# Side-chain choices in a minibinder for a truncated hemoglobin

The target is a group 1 truncated hemoglobin from Alphaproteobacteria.

Target sequence: MSKSLYDKYGGFKTVSRVVITFYELVLDSDVVGHHFDDIDMGRLIDHQTKFMSSLLGGPVSFGDERLRTVHRGLIITHAEFDEIITLLSEALQMHGMEQGDINMVRQAIETKRGVIVAREPS

Starting binder: EEEEGGRRGNRRRAARFLARFLLRPIEREGDRPEEFEVFAADFADSLLEESGTSRASVSFIMALFSVLFSLYRVLRQ

This is the structural model for those sequences.
Amino acid sequence: MSKSLYDKYGGFKTVSRVVITFYELVLDSDVVGHHFDDIDMGRLIDHQTKFMSSLLGGPVSFGDERLRTVHRGLIITHAEFDEIITLLSEALQMHGMEQGDINMVRQAIETKRGVIVAREPS
Amino acid sequence: EEEEGGRRGNRRRAARFLARFLLRPIEREGDRPEEFEVFAADFADSLLEESGTSRASVSFIMALFSVLFSLYRVLRQ
């Protein structure tokens, strides 16, 4: 079979650059960027460093109750999901991905809309 | 204008940090989505413990993780 998009576009190095660009676009977005204004990134970095150290070399000690408190049924809107898709597509294009390949990625991620966008009773 | 460089610099540092922390677990556990869910859950707990972080913001960040995990899997096909 043909090689993966990962191999086609340069592997982890390219994926890292796309993801960095994507987050920069998200942080600057008028639609969704405000979600990051409330976050103390220094404290989050400290929390994630502890978590990653636990995964990489320490005993993993996640309690079942912590896993159960993070439930599915994310509460984001279709408009926010649309913005995510748009910004990801832009990041991919900025790093040279062909439009046909971008369309394949968008279609695959679109299948997650029903899981990610909240379905409130109203 | 540059007096707010701390905030803009903080956002850029945050973007690079999130990208590096997200990609490490995804690269290592790309074939094991349950381990990514553990990572995402712990990150969400950290956000909820921050005063001032709303449930809407936590949900949005979790959606970002879900999308990026899906991106990685599609790219690796």

All structures and binding effects here come from computation, not measurement.

## Trial 1: F21Q

Binder Phe21, in helix 1, rests against target Gln48 and Met52. With F21Q, predicted affinity holds level, and the starting design remains the running best. Glutamine keeps the Gln48 contact while binder Arg24 picks up Met52, suggesting that the ring is dispensable.

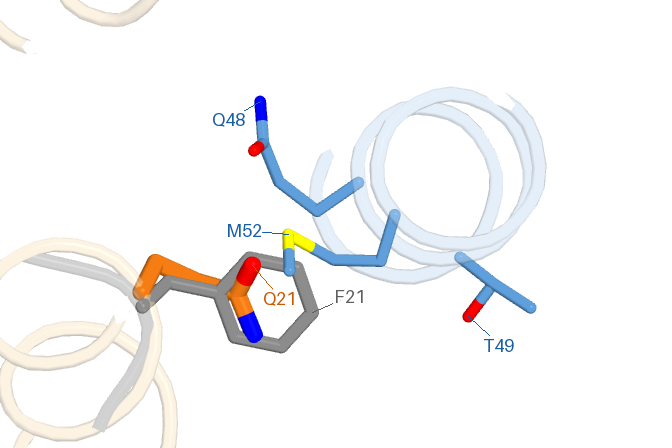
F21Q beside target Gln48, Thr49 and Met52, with the old side chain gray, the new one orange and target residues blue. Dashes in these pictures mark polar contacts in a single prediction; the text follows the consensus of the predictions, so the two can differ.

## Trial 2: F21I, F43L, D45N

Binder Phe21 changes along with Phe43, which touches target Leu44 and Gln48, and Asp45, which forms a salt bridge with target Arg66. Little change in binding is expected, and the set is dropped. Ile21 retains Gln48, Leu43 retains Leu44, and Asn45 gives up the salt bridge, which therefore seems inessential.

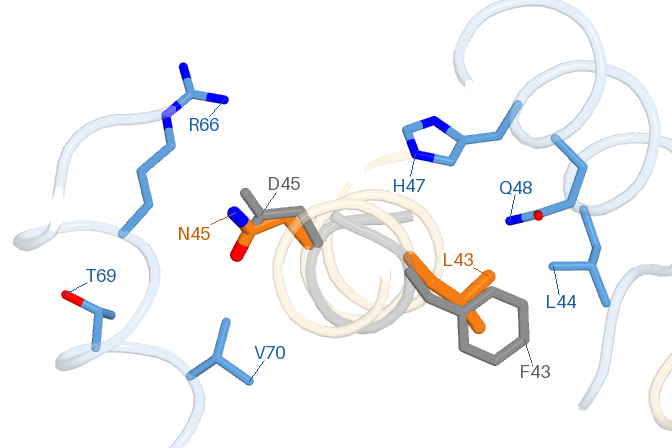
D45N and F43L with target Leu44, Gln48, Arg66 and Val70.

## Trial 3: A40K, D42R, S59A

Binder Ala40 has no stable partner, Asp42 meets target Phe51 and Phe62, and Ser59 touches target Leu74 and Ile75, hydrogen-bonding to the latter's backbone. These substitutions are expected to help, and they enter the running best.

Lys40 stays free, Arg42 lies against target Phe51 and Val60, and Ala59 keeps its neighbors without the hydrogen bond. Arginine's long hydrocarbon stem may suit that nonpolar patch better than aspartate, though its contribution is not isolated.

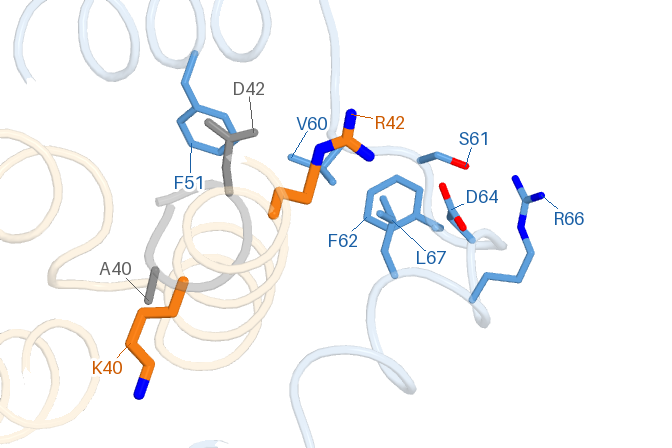
D42R and A40K with target Phe51, Val60 and Phe62.

## Trial 4: R28W, V67W

Binder Arg28 grazes target Met52 and Leu55, while Val67, in helix 3, nestles against target Ile84 and Ile109. Predicted affinity falls sharply, and the pair is discarded. The binder cannot be placed reliably, so its new contacts are unknown. Tryptophan may overfill valine's space, but either substitution could be responsible.

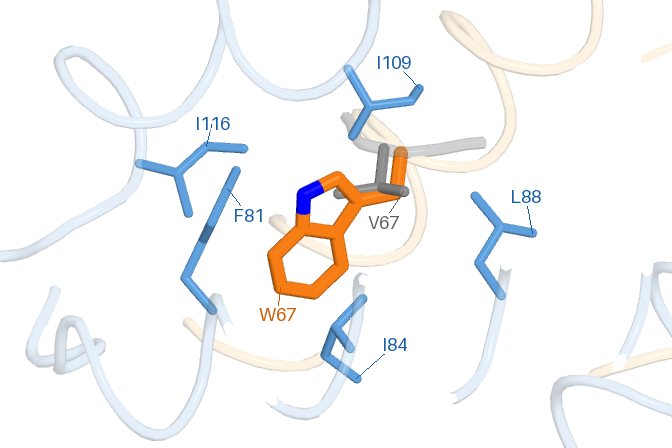
V67W among target Phe81, Ile84, Leu88, Ile109 and Ile116.

## Trial 5: S54N, L64M

Ser54, in a binder loop, hydrogen-bonds to target Asp38, and binder Leu64 sits among target Phe22, Tyr23 and Ile84. The pair is predicted to be roughly neutral and is not kept. Asn54 loses its bonds, while Met64 additionally reaches target Val26 and Phe36. The effects may cancel, or both may be small.

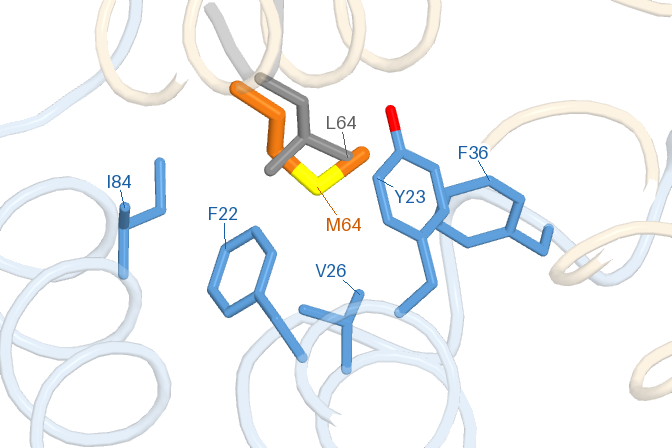
L64M with target Phe22, Tyr23, Val26, Phe36 and Ile84.

## Trial 6: I26L, D45R

Binder Ile26 makes no lasting target contact, and Asp45 now leans on target Leu67. Predicted affinity rises, so both substitutions carry forward. Leu26 has no steady partner here either, but Arg45 reaches target Phe62 and binder Ala41 takes up Leu67. Better coverage of this nonpolar patch is one possible reason.

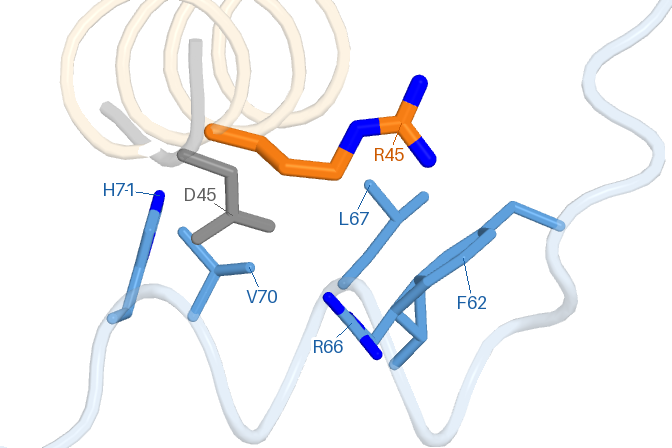
D45R near target Phe62, Arg66, Leu67 and Val70.

## Trial 7: S46E, S51A

Both binder serines only brush the target, Ser46 at His47 and Phe51, and Ser51 at Arg43. Replacing them is expected to help, giving a new running best. Glu46 meets target Phe51, while Ala51 and binder Leu47 both engage target Leu44. Together, the substitutions plausibly tighten a loose stretch of interface.

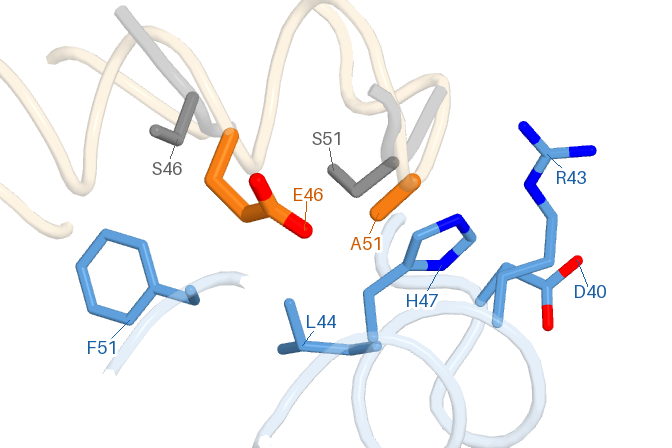
S46E and S51A with target Arg43, Leu44, His47 and Phe51.

## Trial 8: E37Q, R76M

Binder Glu37 skims target His71, and Arg76 lies against target Tyr6. This pair is expected to hurt and is left behind. Gln37 reaches target Phe62 and Met76 keeps Tyr6, while binder Arg11 loses a hydrogen bond to the backbone of target Gly33. The local contacts do not clearly explain the decline.

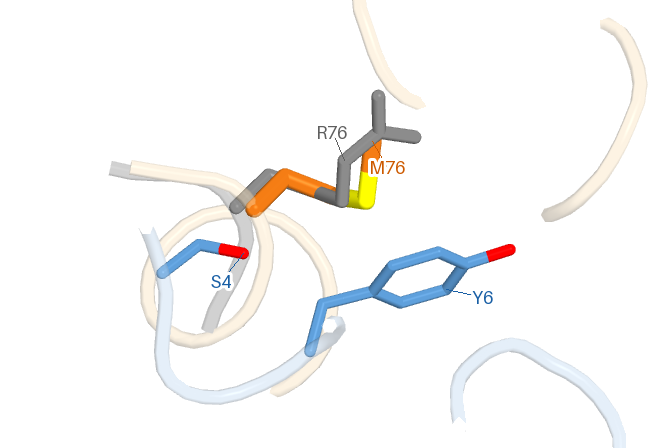
R76M beside target Ser4 and Tyr6.

## Trial 9: F21Q, L22A, V74L

Binder Phe21 now touches target Phe51 and Met52, Leu22 lightly meets target Val19 and Tyr23, and Val74 contacts target Val105 and Ala108. Predicted affinity rises, and all three substitutions join the running best.

Gln21 and Ala22 make only marginal contact, and Leu74 keeps valine's partners. F21Q alone is neutral in the starting design, so the gain may come from less bulk at position 22 or a fuller fit at 74.

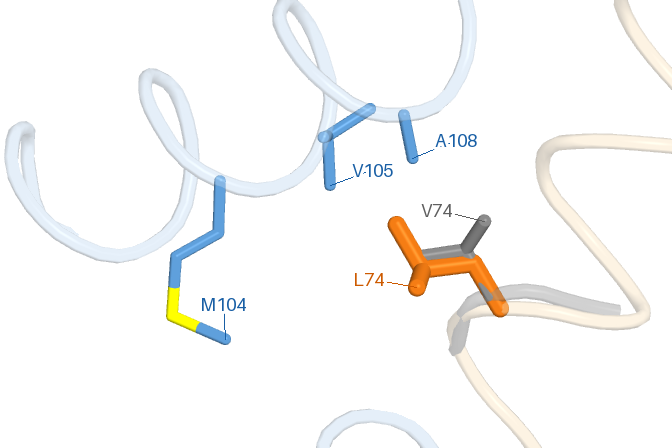
V74L with target Met104, Val105 and Ala108.

## Trial 10: E35A, S70A

Binder Glu35 lacks a regular partner, and Ser70 touches target Lys112. The alanines leave predicted affinity about where it is, so the running best stands. Ala35 remains free and Ala70 still meets Lys112, suggesting that the serine hydroxyl adds little.

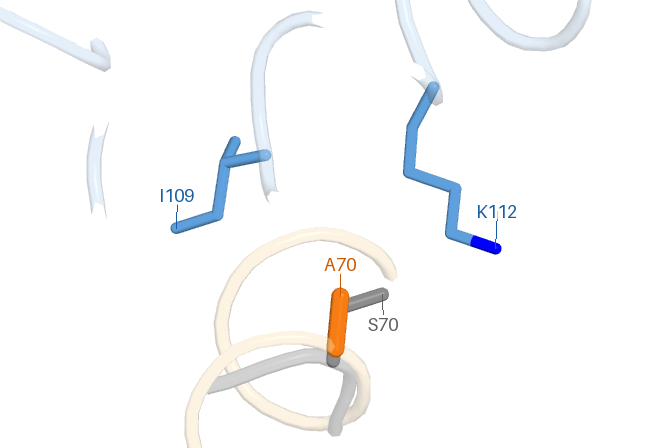
S70A near target Ile109 and Lys112.

## Trial 11: R12M, R55Q

Binder Arg12 forms a salt bridge with target Glu24, while Arg55 touches target Leu74 and hydrogen-bonds to the backbone of target Arg72. No appreciable change in binding is predicted, and neither substitution is kept. Met12 finds target Leu27, and Gln55 only grazes Leu74. The lost polar bonds may be worth little because water competes for them.

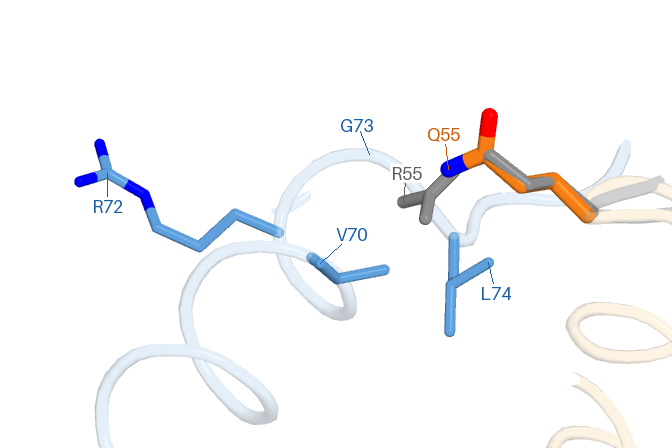
R55Q beside target Val70, Arg72, Gly73 and Leu74.

## Trial 12: R42M, L64Y

Binder Arg42 contacts target Phe51 and Phe62, and Leu64 fills a pocket of target Phe22, Tyr23, Val26, Phe36 and Ile84. The substitutions are expected to hurt badly and are rejected.

Met42 finds target Phe51, Leu55, Val60 and Leu67, but Tyr64 retains only Phe22 and Tyr23. A pocket that accepts leucine or flexible methionine may not accommodate a rigid ring with a polar tip, although R42M could share the blame.

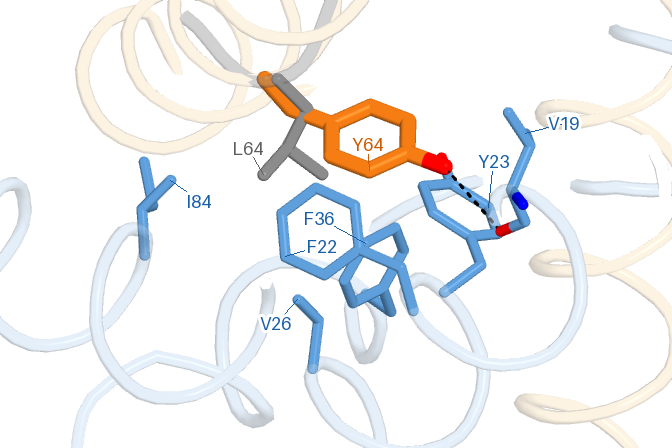
L64Y among target Phe22, Tyr23, Val26, Phe36 and Ile84.

## Trial 13: A15H, L23F, F60Y

Binder Ala15 faces target Tyr23, Leu27 and Phe36; Leu23 meets target Phe12, Ser16 and Val19; and Phe60 contacts target Val26, Val32, His35 and Ile84. Predicted affinity falls steeply, leaving the running best unchanged.

His15 bonds to the backbone of target Ile20 but loses Phe36. Binder Phe23 loses Val19, and Tyr60 trades Val26 for target Ile76 and Glu80. Each side chain grows, so crowding is plausible at any of them.

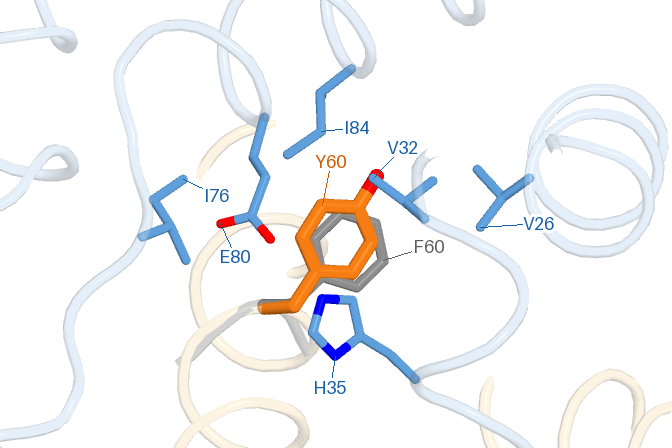
F60Y with target Val26, Val32, His35, Ile76, Glu80 and Ile84.

## Trial 14: L68E, L71G

Binder Leu68 lies against target Val19, Phe22 and Tyr23, and Leu71 against target Leu92 and Val105. A large fall in predicted affinity rules this pair out. No dependable bound arrangement emerges. Glutamate would put a charge among nonpolar groups, and glycine removes a side chain and tends to loosen helices, so both probably contribute.

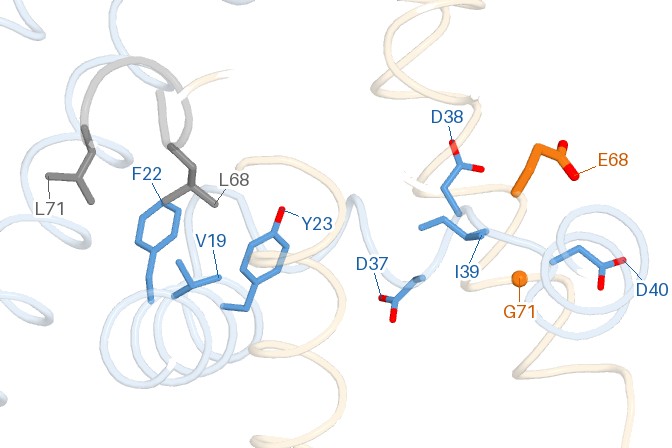
L68E and L71G, overlaid on the earlier design's pose, with target residues including Val19, Phe22 and Tyr23.

## Trial 15: R24E

Binder Arg24 has only a glancing contact with target Met52. Reversing its charge is expected to make little difference, and arginine stays. Glu24 finds no stable partner, consistent with a peripheral position.

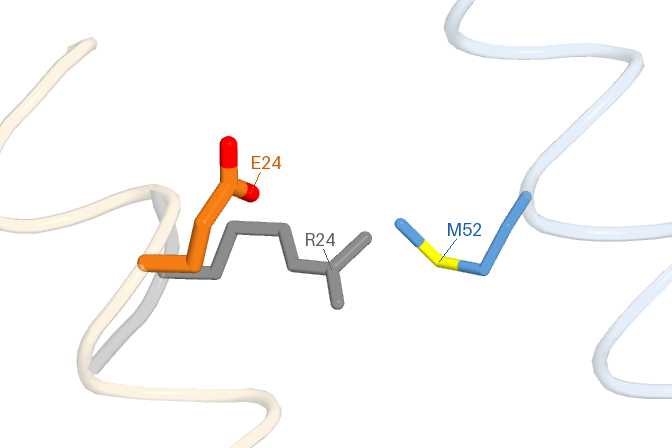
R24E near target Met52.

## Trial 16: A19L, R45W

Binder Ala19 touches target Tyr23, while Arg45 meets target Val70 and sits near the like charge of target Arg66. Predicted affinity falls a long way, and the pair is dropped. Leu19 keeps Tyr23, and Trp45 contacts Arg66 and Val70. These contacts offer no clear explanation, though added bulk may outweigh any relief from repulsion.

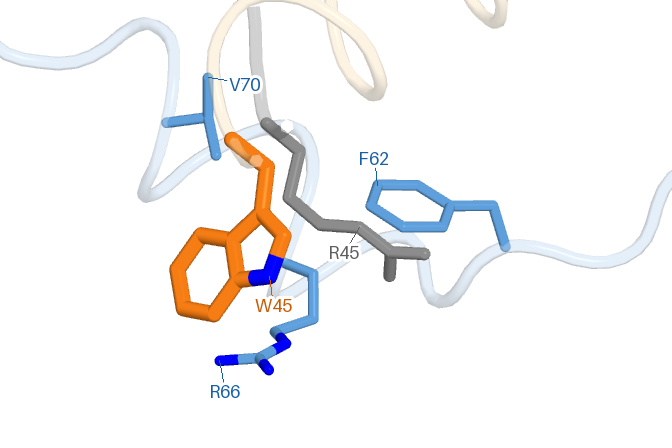
R45W with target Phe62, Arg66 and Val70.

## Trial 17: P25A

Binder Pro25 lies in helix 1 without a steady target partner. Alanine here is expected to help, and it joins the running best. Ala25 also stays off the target, while binder Ala14 gains contact with target Phe36. Proline lacks the amide hydrogen used in helical bonding, so the benefit probably comes from a more regular helix.

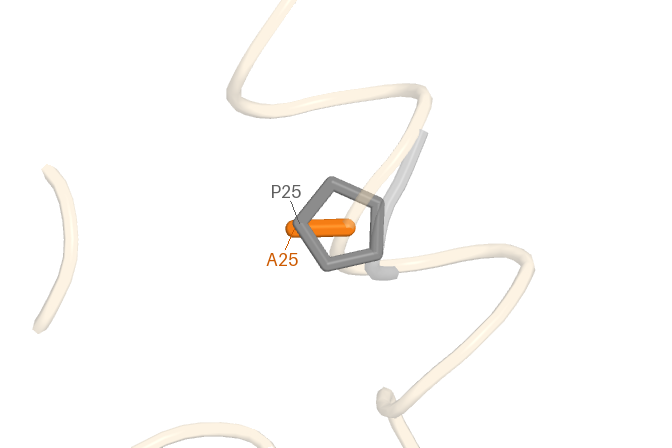
P25A, with no target residue close enough to draw.

## Trial 18: R42K, E50Q, L68F

Binder Arg42 touches target Phe51 and Leu55; Glu50 meets target His47 and bonds through its backbone to target Arg43; and Leu68 contacts target Val19, Phe22 and Tyr23. The set is expected to hurt and is not retained.

Lys42 exchanges Phe51 for target Leu67, Gln50 loses His47, and Phe68 keeps the same neighbors. Either the lost helix 2 contacts or the larger ring could account for this.

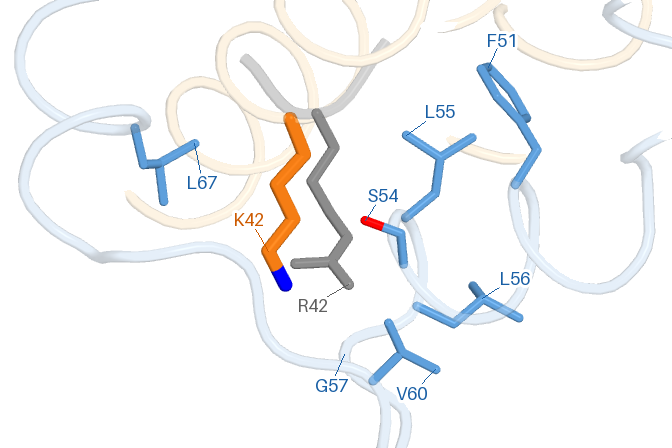
R42K with target Phe51, Leu55, Val60 and Leu67.

## Trial 19: R13E, A19L, S66R

Binder Arg13 brushes target Met41 and Ile45, Ala19 rests on target Tyr23, and Ser66 skims target Ile116. Predicted affinity falls heavily, and the running best stands.

Glu13 disengages, Leu19 adds target Val19 and Ile20, and binder Arg66 meets target Val115 and Ile116. Nearby, binder Ala14, Phe17 and Leu18 lose contacts. Both trials containing A19L fare very poorly, suggesting that leucine disturbs the seating of helix 1, though it is never tested alone.

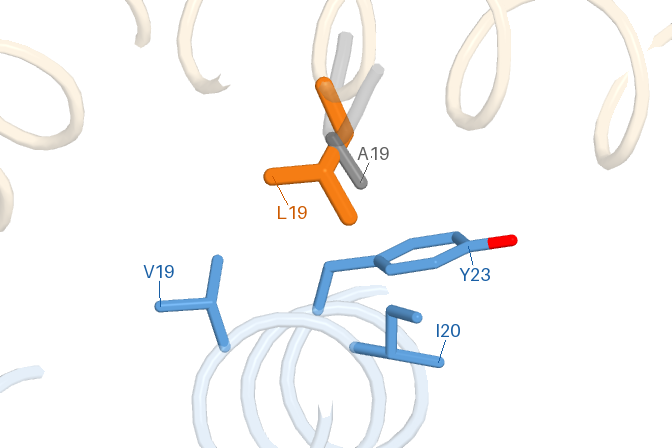
A19L beside target Val19, Ile20 and Tyr23.

## The overall best design

The design from trial 17 is the overall best, with predicted binding far better than the start. It carries F21Q, L22A, P25A, I26L, A40K, D42R, D45R, S46E, S51A, S59A and V74L.

Final binder: EEEEGGRRGNRRRAARFLARQALRALEREGDRPEEFEVFKARFARELLEEAGTSRASVAFIMALFSVLFSLYRLLRQ

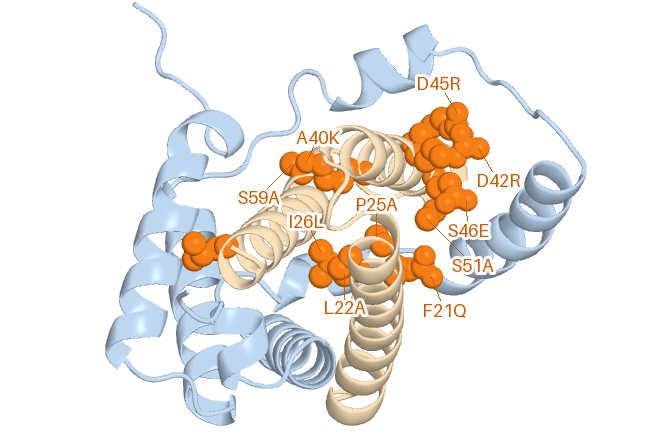
The final complex, with the target pale blue, the binder pale orange and side chains that differ from the start as orange spheres.

## What this target wants

The predictions favor a nonpolar face on binder helix 3. Phe60, Leu64, Val67, Leu68, Leu71 and Leu74 cover a target surface that includes Phe22, Tyr23, Val26, Ile84 and Val105. Methionine appears tolerated at 64, but sets that put new or larger rings, a charge or glycine on this face lower predicted affinity.

On binder helix 1, they favor small residues at 15 and 19, against target Tyr23, and alanine over proline at 25. Around helix 2, the preferred combination has arginine at 42 and 45, glutamate at 46, which ultimately hydrogen-bonds to target His47 and Gln48, and alanine at 51 against target Leu44. Binder positions 12, 21, 24, 35, 55 and 70 appear more forgiving.

Most of these preferences are inferred from grouped substitutions. Taken together, they favor regular helices and a close nonpolar fit over individual salt bridges, and they argue against adding bulk where the fit is already snug.